User: Which surface does this minibinder cover on the pentraxin domain of zebrafish adhesion G-protein coupled receptor G6?

Target: RNQKVTMPKSSKTILRVSNSISIPVLTAFTVCFEIARTAQKATETIFTLSDAAGTSILAFEKTSNGMELFIGASYCSVDNLLTSSDITATMKPLCLTWTKSSGLIGVYFGGHYFSSICSASQIYTLQSGGLLQIAGKGSSSVSVDDQNLDGFIYNFRLWDHAMLSSELSALTCDTVGNVVDWDHSYWTIPGSSTQTDSTLSC

Starting binder: PPFAGMSGDRKERALRFLANMDDEDAAEIRVVIAQAVGSGDTDGARYLLDLLEEWEEARRRAQ

The predicted pose of the binder on its target:
Amino acid sequence: RNQKVTMPKSSKTILRVSNSISIPVLTAFTVCFEIARTAQKATETIFTLSDAAGTSILAFEKTSNGMELFIGASYCSVDNLLTSSDITATMKPLCLTWTKSSGLIGVYFGGHYFSSICSASQIYTLQSGGLLQIAGKGSSSVSVDDQNLDGFIYNFRLWDHAMLSSELSALTCDTVGNVVDWDHSYWTIPGSSTQTDSTLSC
Amino acid sequence: PPFAGMSGDRKERALRFLANMDDEDAAEIRVVIAQAVGSGDTDGARYLLDLLEEWEEARRRAQ
Repeated sequence: RNQKVTMPKSSKTILRVSNSISIPVLTAFTVCFEIARTAQKATETIFTLSDAAGTSILAFEKTSNGMELFIGASYCSVDNLLTSSDITATMKPLCLTWTKSSGLIGVYFGGHYFSSICSASQIYTLQSGGLLQIAGKGSSSVSVDDQNLDGFIYNFRLWDHAMLSSELSALTCDTVGNVVDWDHSYWTIPGSSTQTDSTLSC
Repeated sequence: PPFAGMSGDRKERALRFLANMDDEDAAEIRVVIAQAVGSGDTDGARYLLDLLEEWEEARRRAQ
């Protein structure tokens, strides 16, 4: 588990999870990963989840409006909780939570928890199945325009419930995601998009 | 104009949801609008009002 994922700056290859077990229907989630950025770009997709029909239903992106979390057909600004420049060249853990019933979005970063309400997200249930992609988005073999993350992602994990700030602060890199975990057997990573980093101790 | 400032892709996703809305969805949206106003989520309230208004208009045209 000392491998991190990178997308080469000019690559059109996308990184994806090939998961024969459907990601379940979600009315809440916690997603955690370590992230570093080697360059700032106008637009980036950090991760996206598509349903069985290929429609994106969840994404974390930098857009012209700053950092945004897309849930169903709604988009929720999180730029007031985490700006693009907060993600630097230093690998740091980041968690995002969502609860449909309240529209509550939590961001845990740098040992601090912040939250806001995105009411538009309350009308959407995330459907099961589909394709999870990290560090970019696109078709099965081609990324969408140069929206790839210039940086690294490590230890991507997903849970089917929204953790409280106390639970987030208690997480370790060894805590296993109950929907998605950083297990090599679940991930399809094309080409030379992985790097071994002995400083990553999980 | 409904969904002002949304990209074409995001607007199409909202319209796709709208095309499959029923009376129960509309009732939920009215409740969530009230909650959004109470919490000061003006962007969320505007998005949901646009959805509801477009849904009601589509029903009038079908009559």

Reply: It covers a short helix and the neighbouring strands and loops. All structures and binding outcomes here are computed, not measured. Each design mutates the binder and is compared with the baseline, the best design so far.

User: Binder Val32 rests against target Ser119 and Gln122. Is p.Val32Ala harmful or helpful to the complex?

Reply: Very harmful, the prediction says. Alanine keeps only the contact with target Gln122, and is probably too small to fill the space.

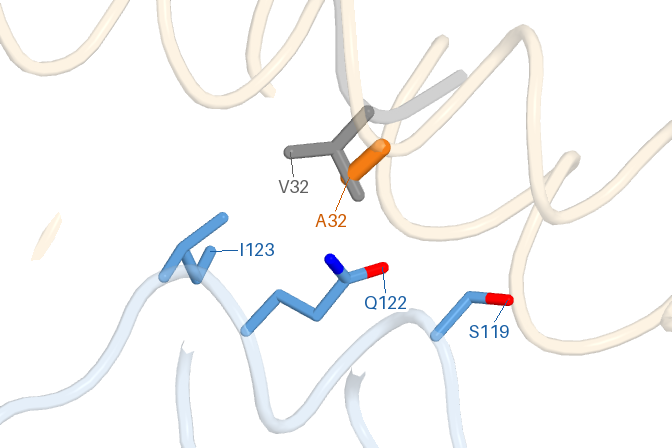
Binder p.Val32Ala beside target Ser119, Gln122 and Ile123, with the old side chain gray, the new one orange and target residues blue. In every panel, a dashed line is a polar contact in that particular model; only those that persist from model to model count as bonds in the text.

User: Binder Asp41, in a loop, hydrogen-bonds to the backbone and side chain of target Ser119. Would you expect p.Asp41Ile to loosen the hold?

Reply: Yes, the predicted hold loosens greatly. Isoleucine touches target Ile117, but its side chain cannot make those hydrogen bonds, which likely anchor the loop.

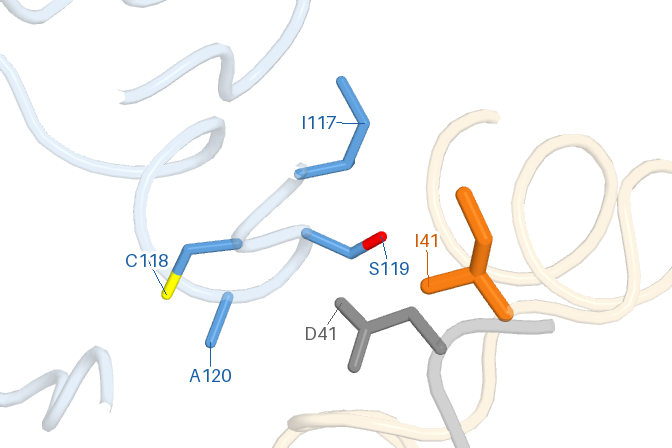
Binder p.Asp41Ile beside target Ile117 and Ser119.

User: Binder Ile29, in the second helix, meets target Ile123. Which binds more strongly, p.Ile29Met or the baseline?

Reply: The baseline, by a wide predicted margin. Methionine only grazes target Ile123, suggesting that a flexible, unbranched chain fits poorly here.

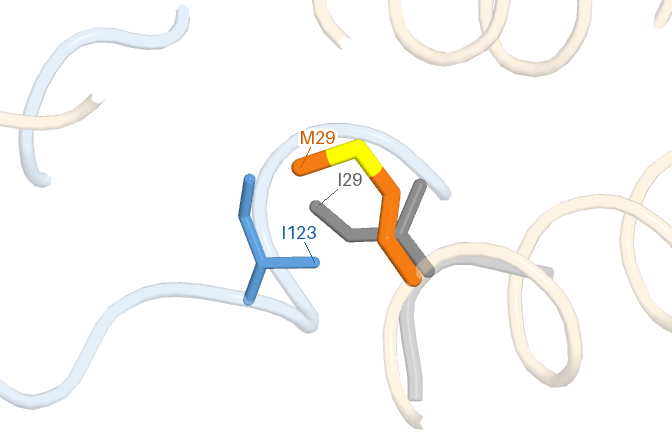
Binder p.Ile29Met beside target Ile123.

User: At that same contact, any binding benefit from p.Ile29Val?

Reply: No predicted benefit, no harm. Valine still sits against target Ile123, perhaps because it shares isoleucine's branching near the backbone. Isoleucine stays.

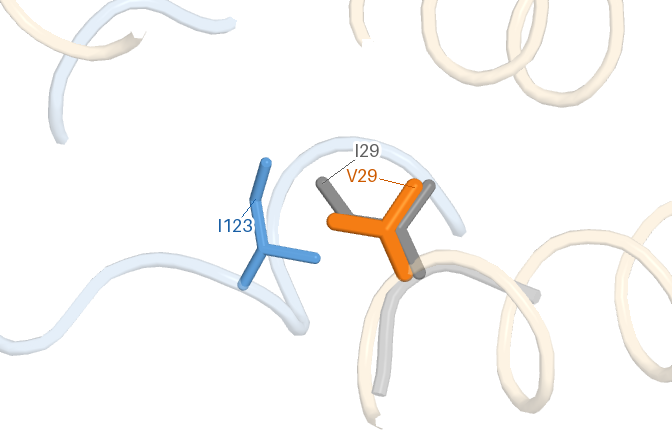
Binder p.Ile29Val beside target Ile123.

User: Binder Tyr47, in the third helix, lies on target Ala120 and hydrogen-bonds to target Tyr124. Does p.Tyr47Ile help or harm?

Reply: It does great harm to modelled binding. Isoleucine merely brushes target Tyr75 and Ala120, so losing both the ring's packing and the hydrogen bond is the likely cause.

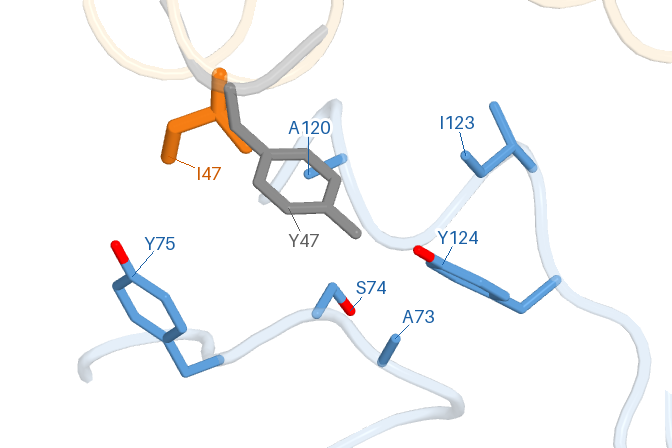
Binder p.Tyr47Ile beside target Tyr75, Ala120 and Tyr124.

User: Binder Gln35, in the second helix, just reaches target Gln122. Would p.Gln35Leu weaken the grip?

Reply: Yes, it is predicted to. Leucine finds no lasting contact. A polar group may suit this spot, though so faint an original contact explains little.

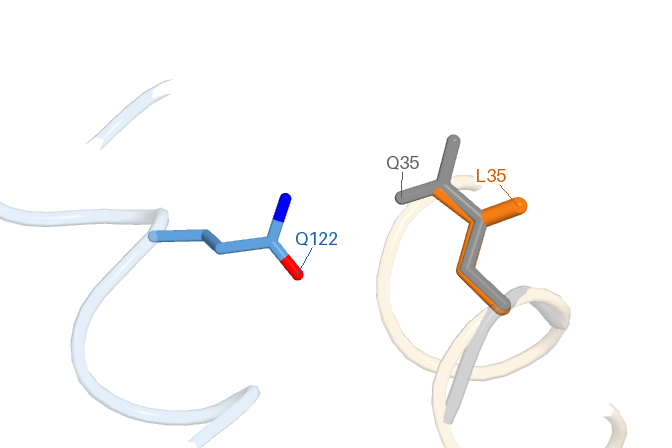
Binder p.Gln35Leu beside target Gln122.

User: Binder Ala14, in the first helix, grazes target Ala73. How does p.Ala14Met rank against the baseline?

Reply: They look equivalent in predicted binding. Methionine settles against target Ala73, while binder Arg10 loses its contacts with target Glu68 and Tyr75, possibly cancelling the gain. The starting binder remains the baseline.

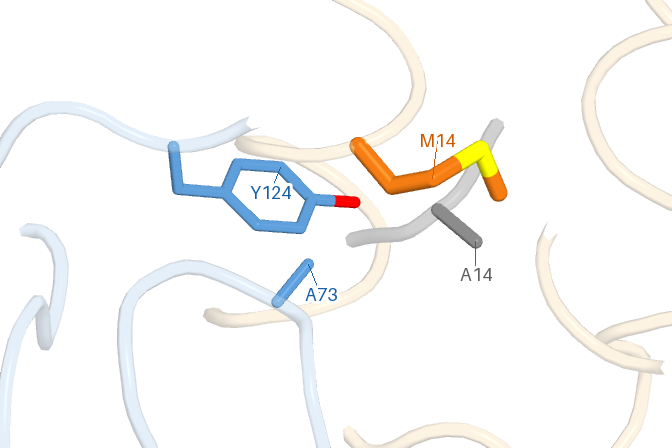
Binder p.Ala14Met beside target Ala73 and Tyr124.

User: Binder Phe17, in the same helix, presses on target Ile123 and Tyr124. Any benefit from p.Phe17Tyr?

Reply: Yes, a slight predicted benefit, and this design becomes the baseline. Tyrosine touches the same residues, so the contacts do not explain its edge.

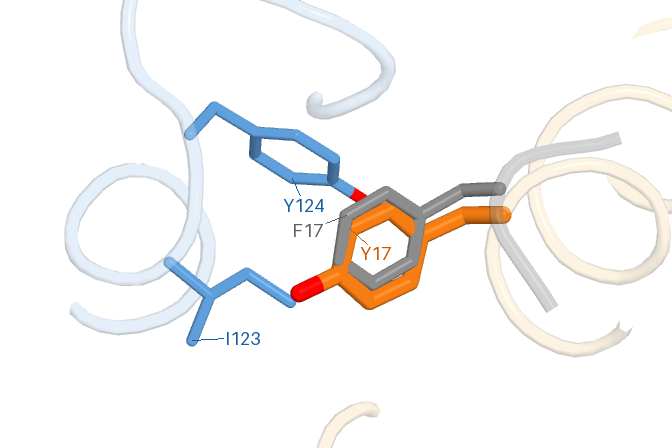
Binder p.Phe17Tyr beside target Ile123 and Tyr124.

User: Binder Glu28, in the second helix, forms a salt bridge with target Lys100. Is p.Glu28Leu harmful or helpful?

Reply: Helpful in the prediction, and it is carried forward. Leucine gives up the bridge and leans on target Ile123. Covering that hydrophobic side chain may be worth more than a charge pair competing with water.

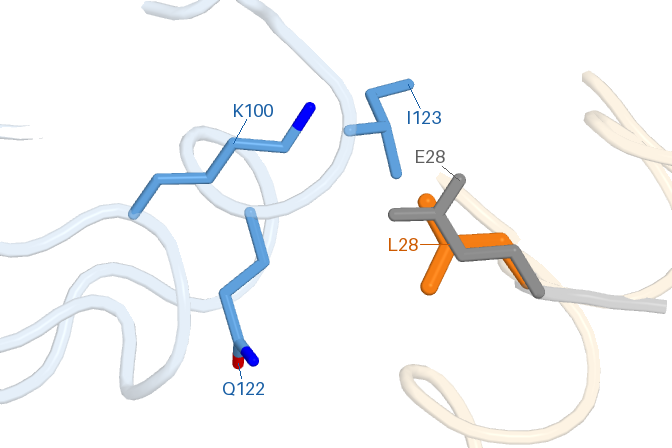
Binder p.Glu28Leu beside target Lys100 and Ile123.

User: Binder Arg10, in the first helix, forms a salt bridge with target Glu68 and lies against target Tyr75. Would you expect p.Arg10His to loosen the hold?

Reply: Yes, the computed hold is far looser. Histidine contacts target Phe70 and Tyr75, but the bridge goes, and binder Leu28, Asp41 and Leu48 lose packing against the target helix. Arginine's reach or charge may help seat the binder.

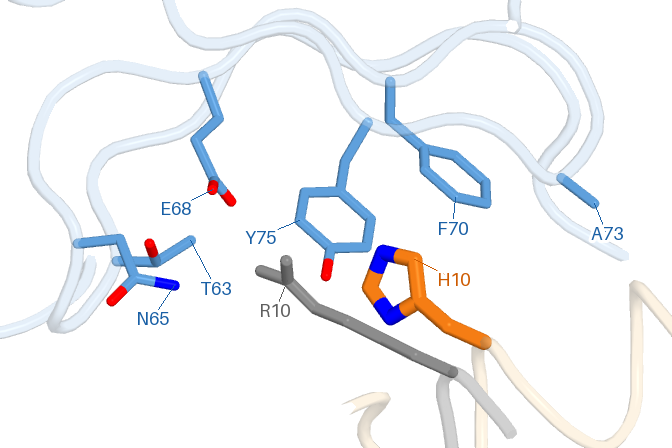
Binder p.Arg10His beside target Glu68, Phe70 and Tyr75.

User: Binder Tyr47 still touches target Ala120 and hydrogen-bonds to target Tyr124. Which binds more strongly, p.Tyr47Phe or the baseline?

Reply: The baseline, as modelled. Phenylalanine keeps the packing against target Ala120 but lacks the hydroxyl, which suggests the hydrogen bond itself matters.

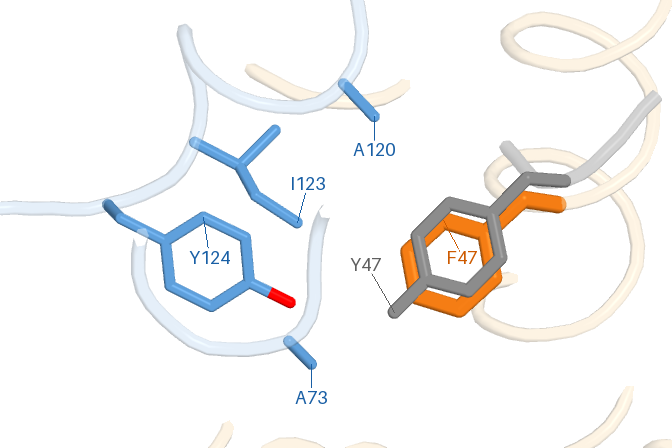
Binder p.Tyr47Phe beside target Ala120 and Tyr124.

User: In this baseline, binder Gln35 hydrogen-bonds to target Gln122, and binder Gly44, in the third helix, skims target Ala120. Any benefit from p.Gln35Leu with p.Gly44Ser?

Reply: Neither benefit nor harm is predicted, and the pair is dropped. Leucine hardly reaches target Gln122, while serine nestles against target Ser119 and Ala120 and hydrogen-bonds to their backbones. Since p.Gln35Leu alone hurts the starting binder, serine may be compensating, but it is never tried alone.

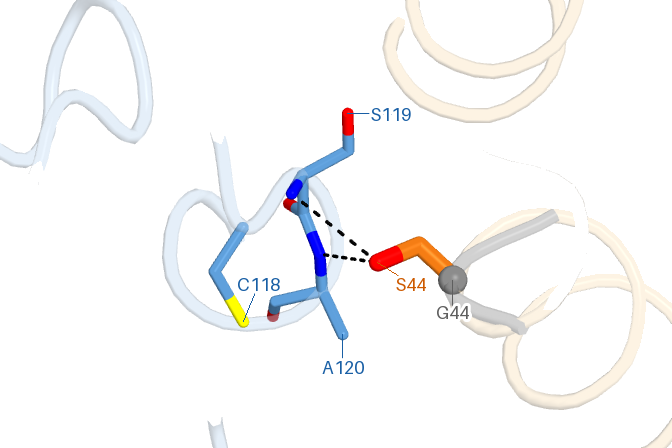
Binder p.Gly44Ser beside target Ser119 and Ala120.

User: Back to binder Arg10, with its target partners Glu68 and Tyr75. Does p.Arg10Met harm or help the complex?

Reply: It harms predicted binding, though less than histidine. Methionine lies against target Phe70, Ala73 and Tyr75, and its backbone hydrogen-bonds to that tyrosine. This seems to repay only part of the cost of removing arginine's charged tip.

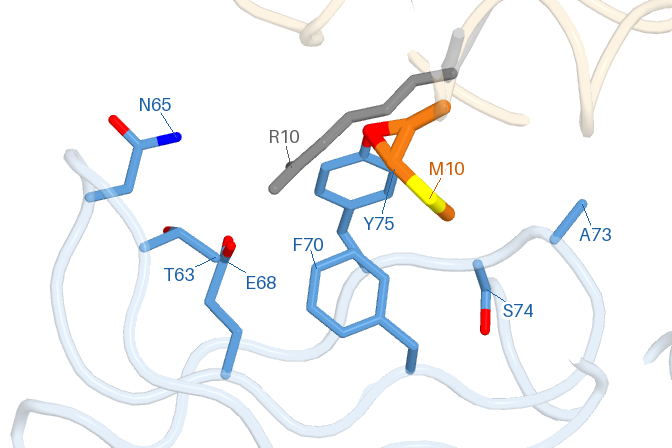
Binder p.Arg10Met beside target Glu68, Phe70, Ala73 and Tyr75.

User: Would p.Arg10His with p.Tyr47His loosen the grip, given the old residues' links to target Glu68 and Tyr124, respectively?

Reply: Yes, the modelled grip loosens. Binder His10 again meets target Phe70 and Tyr75 without the bridge. Binder His47 touches target Ala73 and Ala120 and keeps the hydrogen bond to target Tyr124. The loss is smaller than with p.Arg10His alone, so the second histidine may soften it, though its effect on its own is unknown.

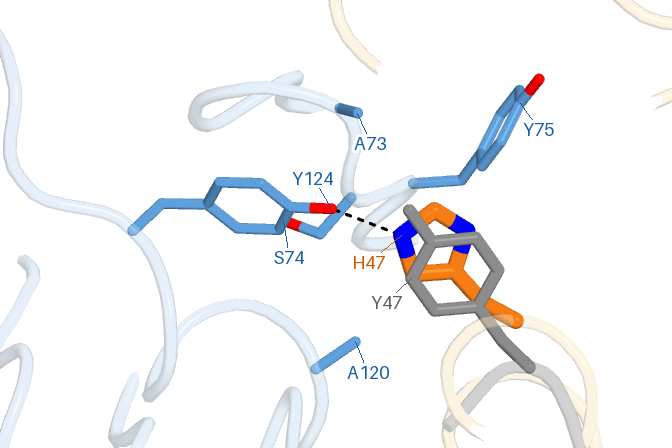
Binder p.Tyr47His beside target Ala73, Ala120 and Tyr124.

User: Binder Arg13, in the first helix, hydrogen-bonds to the backbone of target Ser56. Binder Ser39, in the second, brushes target Ile117 and Ser119. How does p.Arg13Leu with p.Ser39Phe rank against the baseline?

Reply: The variant is predicted to bind more strongly and becomes the baseline. Leucine tucks against target Thr55, Ile57, Gly72 and Ala73, and phenylalanine covers target Ile117. Both plausibly bury nonpolar surface, but their contributions cannot be separated. Binder Arg10 loses its bridge to target Glu68, so that pairing appears dispensable here.

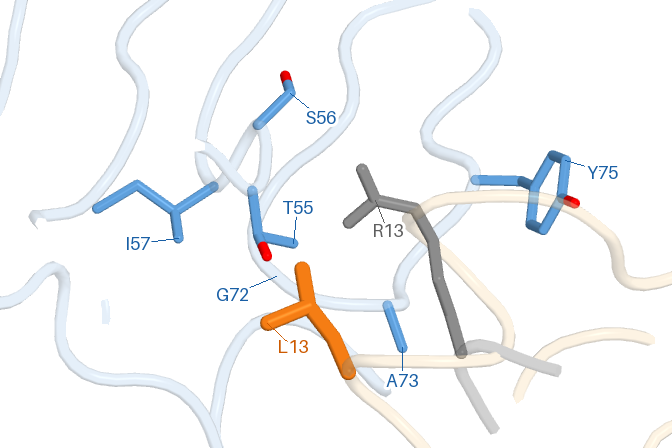
Binder p.Arg13Leu beside target Thr55, Ser56, Ile57, Gly72 and Ala73.

User: Binder Leu13 now occupies that patch, and binder Leu48, in the third helix, contacts target Ala120 and Ile123. Any benefit from p.Leu13Trp with p.Leu48Val?

Reply: None. The pair is a large predicted liability. Tryptophan contacts target Ile57, Gly72, Ala73 and Tyr124 and hydrogen-bonds to the glycine's backbone, but leaves target Thr55, which also loses its hydrogen bond with binder Arg16. Valine keeps leucine's partners. The ring may be too bulky, valine too short, or both.

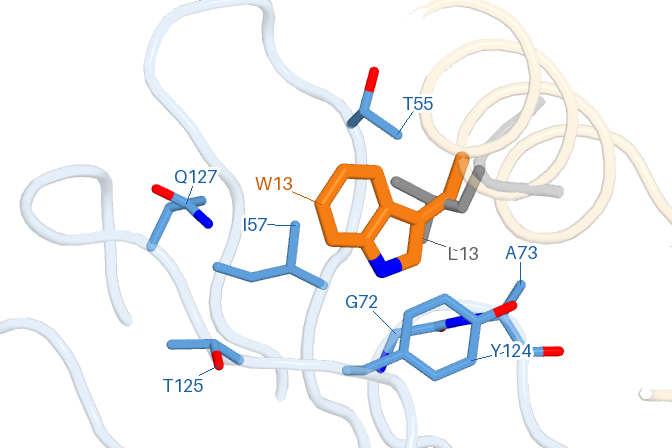
Binder p.Leu13Trp beside target Thr55, Ile57, Gly72 and Tyr124.

User: In the first helix, binder Asp9 touches target Thr55 and Ser56, hydrogen-bonding to the latter's backbone, and binder Tyr17 rests on target Ile123 and Tyr124. Is p.Asp9Asn with p.Tyr17Phe harmful or helpful?

Reply: Neither; the prediction is roughly neutral, and the baseline stands. Asparagine retains only packing against target Ser56, and phenylalanine keeps the ring's contacts. New hydrogen bonds from binder Ser7 to target Tyr75 may offset small losses.

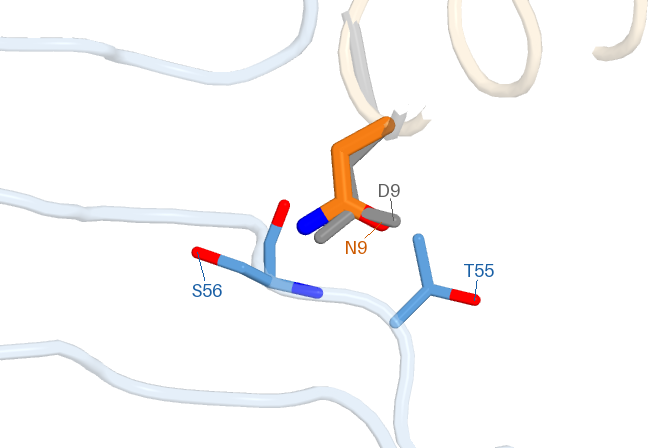
Binder p.Asp9Asn beside target Thr55 and Ser56.

User: Which design ranks highest overall?

Reply: The one carrying p.Arg13Leu, p.Phe17Tyr, p.Glu28Leu and p.Ser39Phe. Its predicted binding is far better than the starting binder's, and its interface is modelled with confidence.

Final binder: PPFAGMSGDRKELALRYLANMDDEDAALIRVVIAQAVGFGDTDGARYLLDLLEEWEEARRRAQ

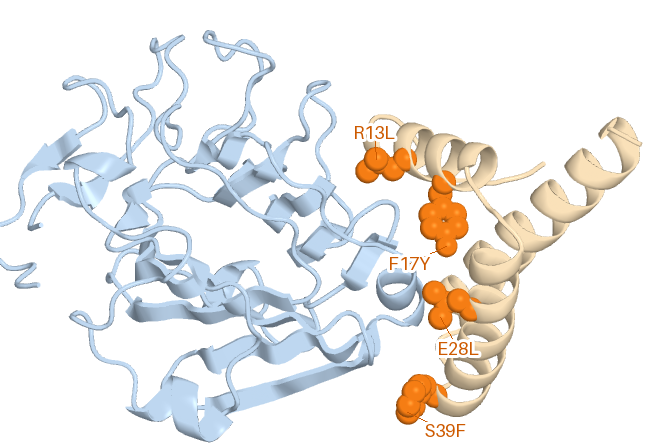
The final complex, with the target pale blue, the binder pale orange and side chains that differ from the start as orange spheres.

User: What does this target want from a binder?

Reply: The predictions favor hydrophobic cover on and around the target's short helix: an aromatic ring at binder position 17, leucine at 28, isoleucine or valine at 29, and valine at 32, with binder Leu48 alongside. They also favor binder Leu13 and Phe39, taken together, over target Ile57 and Ile117.

Polar groups appear to hold that cover in place: binder Asp41 at target Ser119, binder Tyr47 at target Tyr124 and, less clearly, binder Gln35 at target Gln122. Arginine is the best residue tried at binder position 10, where in the final design it combines packing against target Phe70, Ala73 and Tyr75 with hydrogen bonds to target Ser56 and Gly72.

In the binder, the predictions argue against removing those polar groups, shrinking Val32 to alanine, placing methionine at 29, or pairing tryptophan at 13 with valine at 48.